# Substitutions in a nanobody against a Roseobacteraceae histidine kinase

Target, a histidine kinase from Roseobacteraceae (possibly a single domain): MTKVLICEDEALVALDLQMILEDAGFDVVGSYPSVSKAMSALALMKPDLAVLDVRLADGEVFPVADQLKEMGVGIIFHSGHLVKGDITNTFPDAECCMKPVAPGTLIGALKRLQTLDPALPG

Starting nanobody, numbered sequentially along the chain: QVQLVESGGGLVQPRGSLRLSCAASGFTEKPYGMSWYRQAPGKEREMVSTILILIGFANYSDSVKGRFTISRDNAKNTVYLHMNSLKPEDTAVYYCNAQSRRENPWGQGTQVTVSS

Predicted complex (target, then binder):
Amino acid sequence: MTKVLICEDEALVALDLQMILEDAGFDVVGSYPSVSKAMSALALMKPDLAVLDVRLADGEVFPVADQLKEMGVGIIFHSGHLVKGDITNTFPDAECCMKPVAPGTLIGALKRLQTLDPALPG
Amino acid sequence: QVQLVESGGGLVQPRGSLRLSCAASGFTEKPYGMSWYRQAPGKEREMVSTILILIGFANYSDSVKGRFTISRDNAKNTVYLHMNSLKPEDTAVYYCNAQSRRENPWGQGTQVTVSS
Repeated sequence: MTKVLICEDEALVALDLQMILEDAGFDVVGSYPSVSKAMSALALMKPDLAVLDVRLADGEVFPVADQLKEMGVGIIFHSGHLVKGDITNTFPDAECCMKPVAPGTLIGALKRLQTLDPALPG
Repeated sequence: QVQLVESGGGLVQPRGSLRLSCAASGFTEKPYGMSWYRQAPGKEREMVSTILILIGFANYSDSVKGRFTISRDNAKNTVYLHMNSLKPEDTAVYYCNAQSRRENPWGQGTQVTVSS
């Protein structure tokens, strides 16, 4: 099963994302509310895809996104609106989904990322 | 061909120190992480320390926390394990392991023996 990491500091949003992904057959390997907790997890394991909120408990998610990019992990940003820094210029291969996201929109973005990495489970 | 070459092992007295090195070469894409594992006779291989190369974030097993320090020299593609306050239970073959997008190769190992 395709492994997905979630970064989201609001517990109800994180739970909603986890339920959407698990219902669609993804393996949610962790949900982290902070940059520091996400980095601790990435030091010990590699997910296949990641769903990232831009703002976390201890700052913006971009150091986590940079690390995931180095690891070859597919990225979805899940935020209220793309604003400062122009996420698409910095992360041109990433998908962006606006909050609140329909389950079909999120799953569609994940499936597009899966086709970009043929080593990922289908 | 990807190669990891460990060095710096040897015989050391209790409470002594050693520095292990792991030099990486032959990667198509640079590793995003490097780890040290060890295997004592009759035991399974266990994680000692790992480091994320980009940001330098390090993690340690509880058994070595506070005594060992992992560090990197990105210019040399080399990772070090600084081992202080060594104990007889640290005696093992120490292995370097690299994490890259496509492969996670192992080094050949270097023996560390802590005895009086």

Nothing here was measured: the structures and all effects on binding are computed predictions.

## 1. G33R

The first variant, G33R in CDR1, brought a predicted gain. Glycine had made no lasting contact with the target, whereas arginine hydrogen-bonded to the backbone of the target's L42 and M45 and lay against its A43. Where a helix gives way to a loop, as it does here, backbone carbonyls are often free to accept hydrogen bonds, and a long donor such as arginine probably suited that spot. This variant became the baseline.

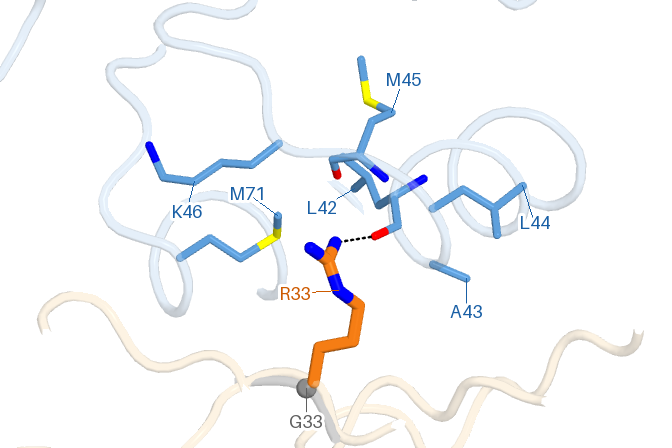
G33R beside target residues L42, A43 and M45, with the old side chain in gray, the new one in orange and the target's residues in blue. Only one of the repeated predictions is pictured each time, with dashes for its possible hydrogen bonds; the description keeps to bonds found in a majority of the models.

## 2. Y32W

Y32W, at the neighboring CDR1 position, led to a predicted loss. Tyrosine had rested on the target's M71, and tryptophan reached K46 as well, but the binder's R33 lost both of its hydrogen bonds to the target backbone. The larger ring may have gained its extra contact by disturbing a more valuable neighbor. The baseline kept Y32.

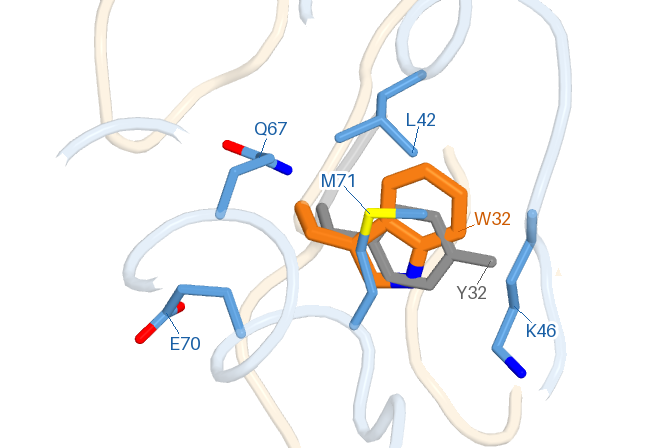
Y32W with target residues K46, E70 and M71.

## 3. L54T

With L54T in CDR2, predicted binding was essentially unchanged. Leucine had lain against the target's D66, Q67 and E70, a polar patch, and threonine replaced those contacts with a hydrogen bond to E70. Elsewhere, the binder's Y32 picked up the target's E70, and R33 picked up M45. The new interactions apparently just offset the lost packing, and the substitution was not adopted.

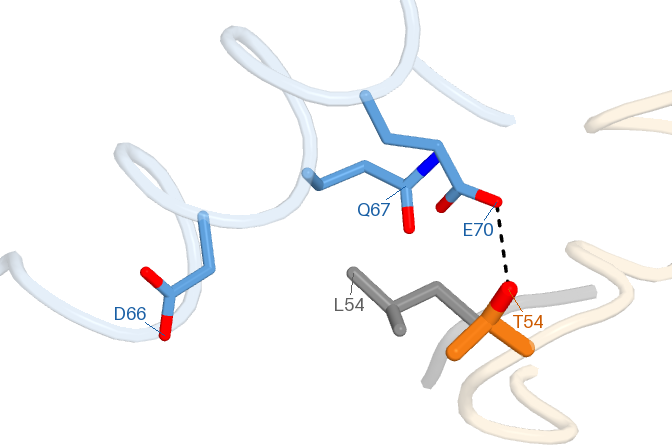
L54T with target residues D66, Q67 and E70.

## 4. Y32F and N59M

Pairing Y32F in CDR1 with N59M in CDR2 produced a predicted gain. Phenylalanine kept the contact with the target's M71 and added K46. Asparagine had only grazed the target's S40, A43 and L44, while methionine settled against all three, as a flexible, nonpolar side chain can on a largely nonpolar helix face. The binder's R101 also gained contact with the target's M71. Either substitution could have been responsible, and both entered the baseline.

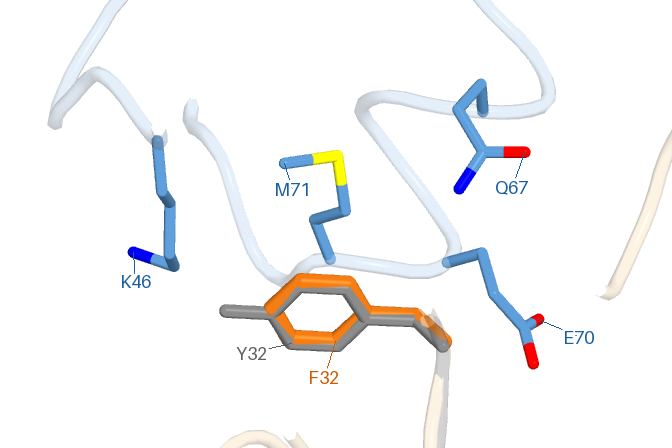
Y32F with target residues K46, E70 and M71.

## 5. L54N and R101V

A predicted loss followed L54N in CDR2 together with R101V in CDR3. Asparagine hydrogen-bonded to the target's E70, although the binder's I55 lost touch with Q67. Arginine 101 had bonded to the backbone of the target's K69 and E70 and lain against M71 and G72; valine, short and without a side-chain donor, only brushed this region. Since a similar polar exchange at position 54 had been neutral, losing the arginine was the likelier cause. Neither substitution was kept.

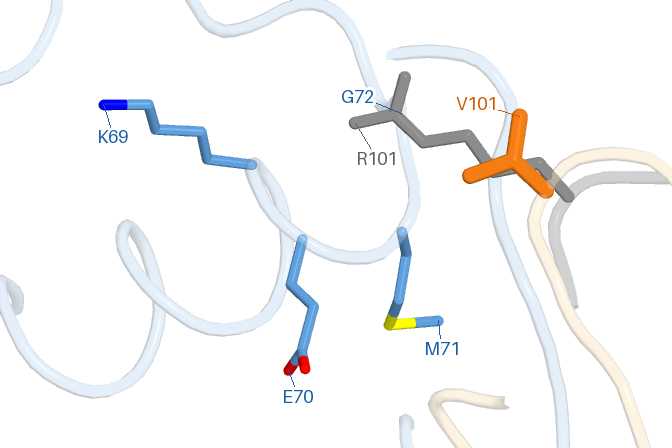
R101V with target residues K69, E70, M71 and G72.

## 6. L54Y and F57G

The CDR2 pair L54Y and F57G caused a large predicted loss. The variant could not be placed reliably on the target, so its new contacts are unknown. In the baseline, L54 had met the target's D66, Q67 and E70, and F57 had covered M39 and S40. Tyrosine may have crowded the first patch, or glycine may have left the second bare and loosened the loop. The baseline stood.

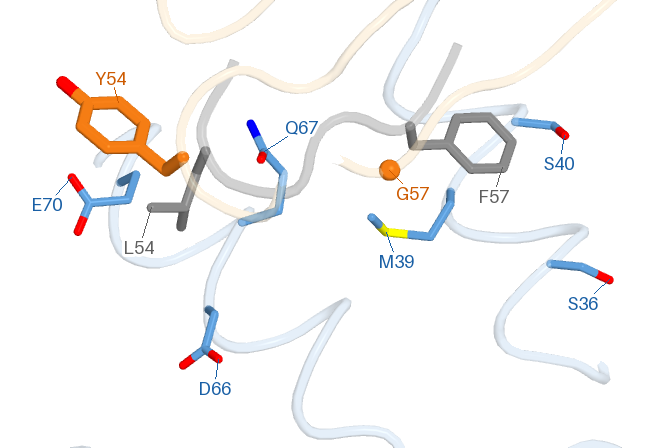
L54Y and F57G with target residues M39, S40, D66, Q67 and E70.

## 7. L54T, I55V and F57V

Three CDR2 substitutions, L54T, I55V and F57V, together gave a predicted gain. Threonine again traded leucine's packing for a hydrogen bond to the target's E70. Both valines held on to the target's M39, while position 55 gave up Q67 and position 57 gave up S40. The binder's F32 gained the target's E70, and R101 lost M71.

L54T alone had been neutral on an earlier baseline, which hints at a role for the valines or the combination. The contacts do not explain the gain, though smaller, beta-branched side chains may have let the loop fit more comfortably. All three were carried forward.

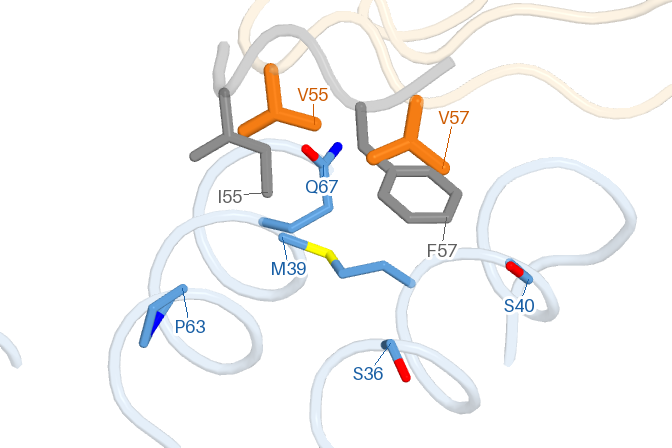
F57V and I55V with target residues M39, S40 and Q67.

## 8. Q99R and S100N

Changing CDR3 with Q99R and S100N resulted in a predicted loss. Glutamine had made only glancing contact with the target's K46. Arginine pressed against that lysine, bringing two positive charges together, while position 100 stayed clear of the target as either serine or asparagine. Charge repulsion was the most plausible explanation, and the pair was dropped.

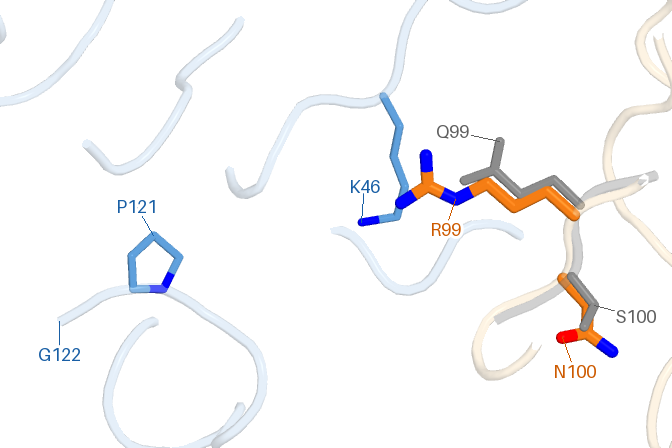
Q99R and S100N with target residues K46, P121 and G122.

## 9. P31R, T50R and R101T

The predicted loss was large for P31R, T50R and R101T, one substitution in each CDR. No dependable binding arrangement emerged. In the baseline, P31 had skimmed the target's E70, T50 had sat against A43 and bonded to its backbone, and R101 had bonded to the backbone of K69 and E70. Arginine may have been too bulky for position 50, and threonine too short for position 101, but the three effects could not be separated. None was retained.

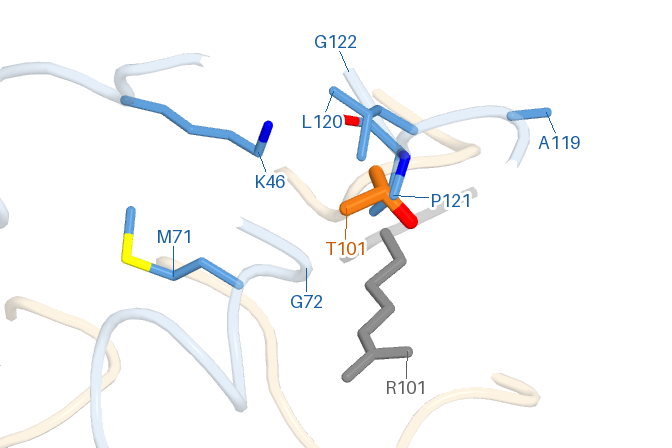
R101T, with the variant laid onto the earlier design's pose, near target residues K46, M71 and G72.

## 10. F32L and R33L

Placing leucine at two CDR1 positions, F32L and R33L, brought a large predicted loss. The model found no convincing complex. The variant gave up both the ring that had spanned the target's K46, E70 and M71 and the arginine that had bonded to the backbone of L42 and M45. Leucine offers neither a flat face nor a side-chain donor, so both changes may have hurt. The baseline was unchanged.

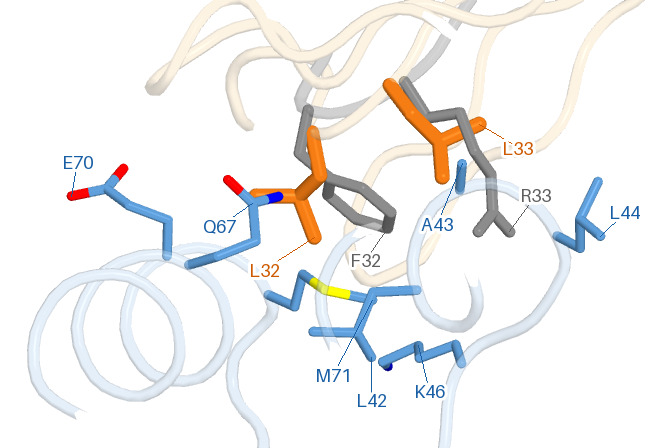
F32L and R33L with target residues L42, A43, K46, E70 and M71.

## 11. F32V and V57Y

F32V in CDR1 with V57Y in CDR2 also ended in a large predicted loss. Valine 32 kept the target's E70 and M71 and made a backbone hydrogen bond to Q67, but no longer reached K46. Tyrosine 57 kept the target's M39 and added packing and a hydrogen bond at S40.

Other contacts shifted too. The binder's M47 met the target's L44, and T54 moved to D66 and Q67, while both T54 and R101 lost their hydrogen bonds to the target's E70. The binder seems to have settled differently, in a way the new contacts did not repay. Both substitutions were discarded.

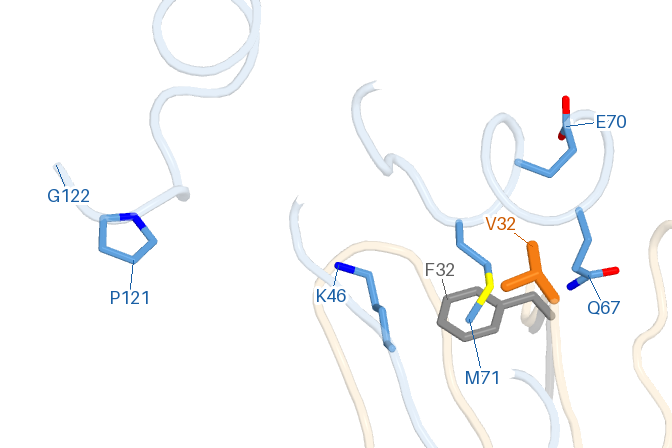
F32V with target residues K46, Q67, E70 and M71.

## 12. R33Q and T50E

Combining R33Q in CDR1 with T50E in CDR2 gave a large predicted loss. The variant's position on the target was too uncertain to read contacts from. Both original residues had touched the target's A43 and bonded to nearby backbone. Glutamine has less reach than arginine, and glutamate would put a negative charge near carbonyl oxygens to which it cannot normally donate. Either could explain the result, and neither was kept.

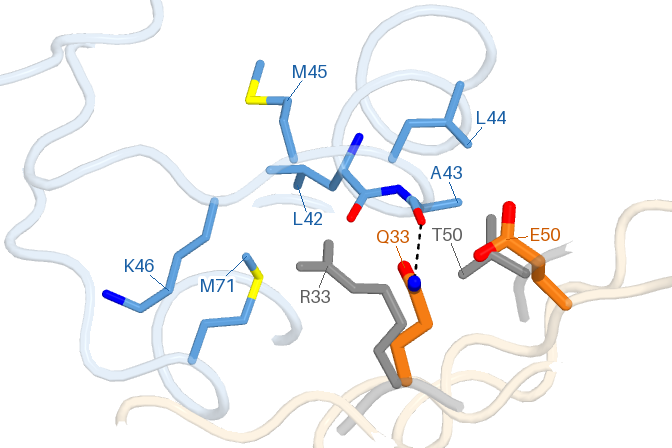
R33Q and T50E with target residues L42, A43, L44 and M45.

## 13. E29F, R33W and M59N

A large predicted loss came from E29F and R33W in CDR1 with M59N in CDR2. Position 29 stayed off the target before and after. Tryptophan 33 touched the target's A43 through K46 and M71, but kept only the L42 hydrogen bond, losing the one to M45. Asparagine 59 exchanged packing at the target's S40 for a bond to its backbone, and the binder's R101 lost the target's G72. Broader contact at position 33 apparently could not make up for these changes, so the baseline remained.

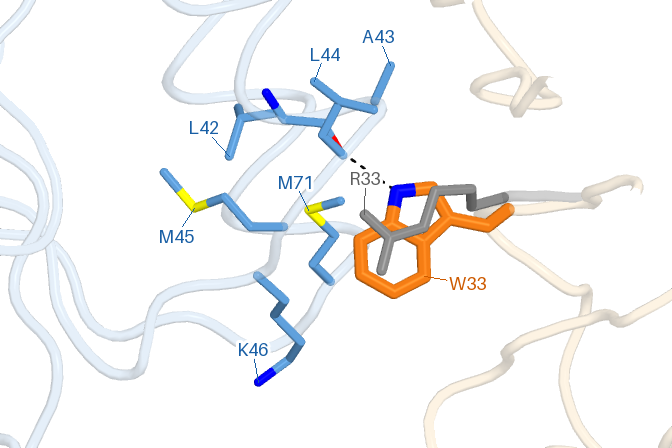
R33W with target residues L42, A43, M45, K46 and M71.

## 14. M59N and R101P

For M59N in CDR2 with R101P in CDR3, the result was a predicted loss. Asparagine again bonded to the backbone of the target's S40 while still touching A43 and L44, and the binder's T50 lost its packing against A43. Proline could not replace arginine's bonds to the target's K69 and E70, and made only faint contact with E70 through G72. This echoed the variant containing R101V, although M59N may have shared the cost. Both were set aside.

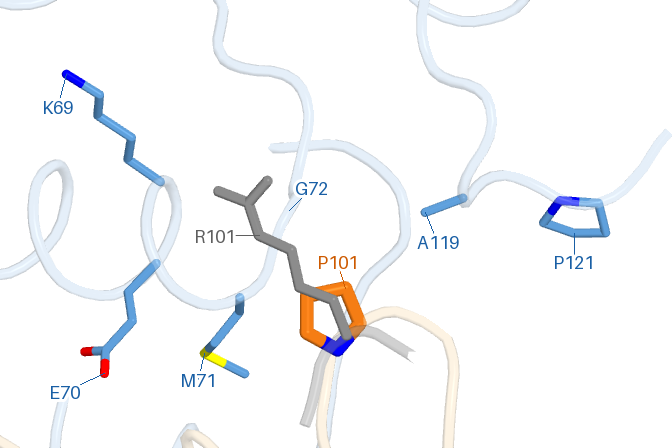
R101P with target residues K69, E70, M71 and G72.

## 15. F32I

On its own, F32I in CDR1 was enough for a large predicted loss. Isoleucine still touched the target's E70 and M71 but not K46, and the binder's R101 lost the target's G72. Being hydrophobic was evidently insufficient here. A flat ring probably fits between the lysine and methionine better than a branched chain, consistent with the variants carrying leucine and valine at this position. F32 stayed.

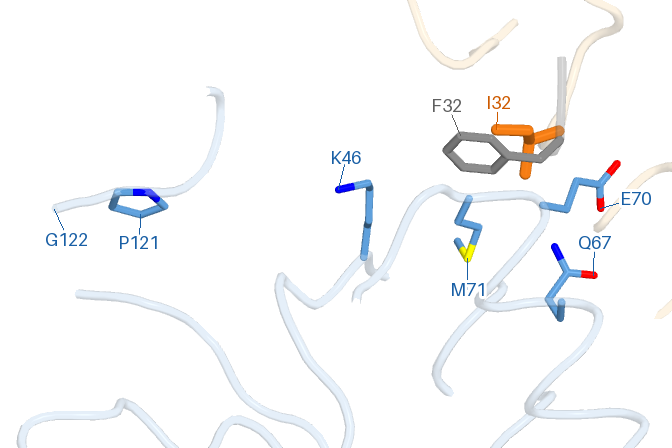
F32I with target residues K46, E70 and M71.

## 16. S100A

S100A in CDR3 made no appreciable difference to predicted binding. Neither serine nor alanine engaged the target consistently, so removing the hydroxyl presumably cost nothing at the interface. The baseline kept serine.

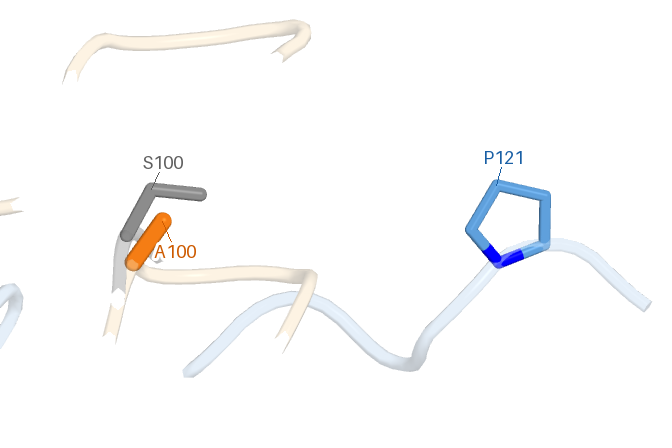
S100A with target residue P121.

## 17. R102V

Predicted binding also held level with R102V in CDR3. Neither side chain formed a persistent contact with the target. Unlike its neighbor R101, this arginine appeared dispensable, suggesting that placement mattered more than positive charge in the loop. The substitution was not taken up.

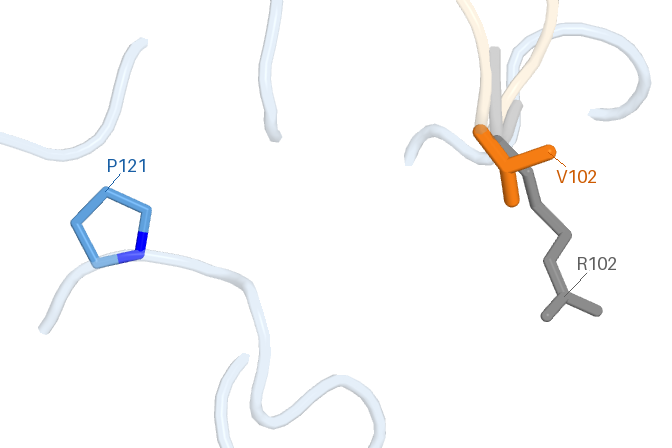
R102V with target residue P121.

## 18. T54V and R101D

T54V in CDR2 and R101D in CDR3 led to a large predicted loss. No trustworthy complex was obtained. Valine lacks the hydroxyl with which threonine had bonded to the target's E70. Aspartate cannot reproduce arginine's bonds to the backbone of K69 and E70, and its charge may have been repelled by that glutamate. Both substitutions removed donors aimed at one site, and neither was kept.

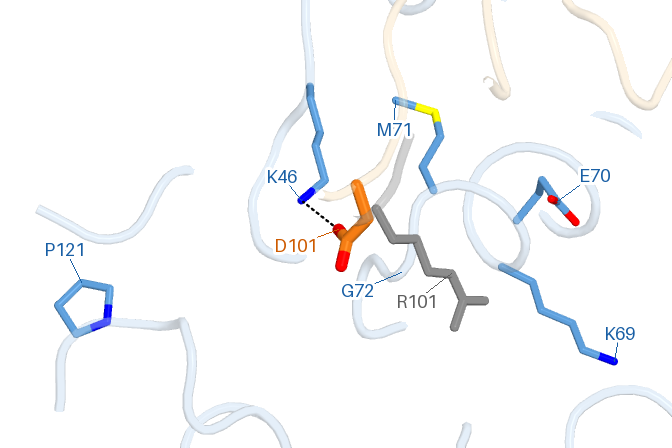
R101D with target residues K69, E70, M71 and G72.

## What the predictions favor for this target

The best design overall was variant 7, which carried Y32F, G33R, L54T, I55V, F57V and N59M. It showed a large predicted gain over the starting nanobody, and its interface was modelled with confidence.

Final nanobody: QVQLVESGGGLVQPRGSLRLSCAASGFTEKPFRMSWYRQAPGKEREMVSTILITVGVAMYSDSVKGRFTISRDNAKNTVYLHMNSLKPEDTAVYYCNAQSRRENPWGQGTQVTVSS

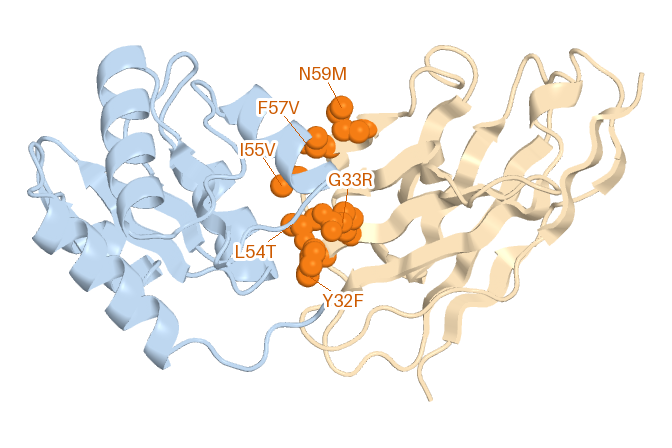
The whole final complex, with the target in pale blue, the binder in pale orange and the side chains that differ from the start as orange spheres.

The predictions favor two arginines that donate hydrogen bonds to the target's backbone near helix ends: the binder's R33 to L42 and M45, and R101 to K69 and E70. G33R was the only substitution to give a predicted gain alone, and every variant replacing either arginine fared worse, though always alongside other changes. At binder position 32, they favor a modest aromatic ring, phenylalanine, against the target's K46, E70 and M71.

In CDR2, the favored side chains are mostly compact or nonpolar. The binder's T50 bonds to the backbone of the target's A43, and the untested L52 lies against L42, A43 and Q67. T54 bonds to the target's E70, V55 and V57 cover M39, and M59 stretches over S40, A43 and L44. Support for the valines and methionine comes only from combined substitutions.

The predictions argue against tryptophan or branched aliphatic residues at binder position 32 and, less directly, against long charged residues at 50, glycine at 57 and a positive charge at 99 beside the target's K46. The small change at 100 and the removal of arginine at 102 offered nothing. Throughout, adding contacts did not pay when the hydrogen bonds from R33 or R101 were lost with it.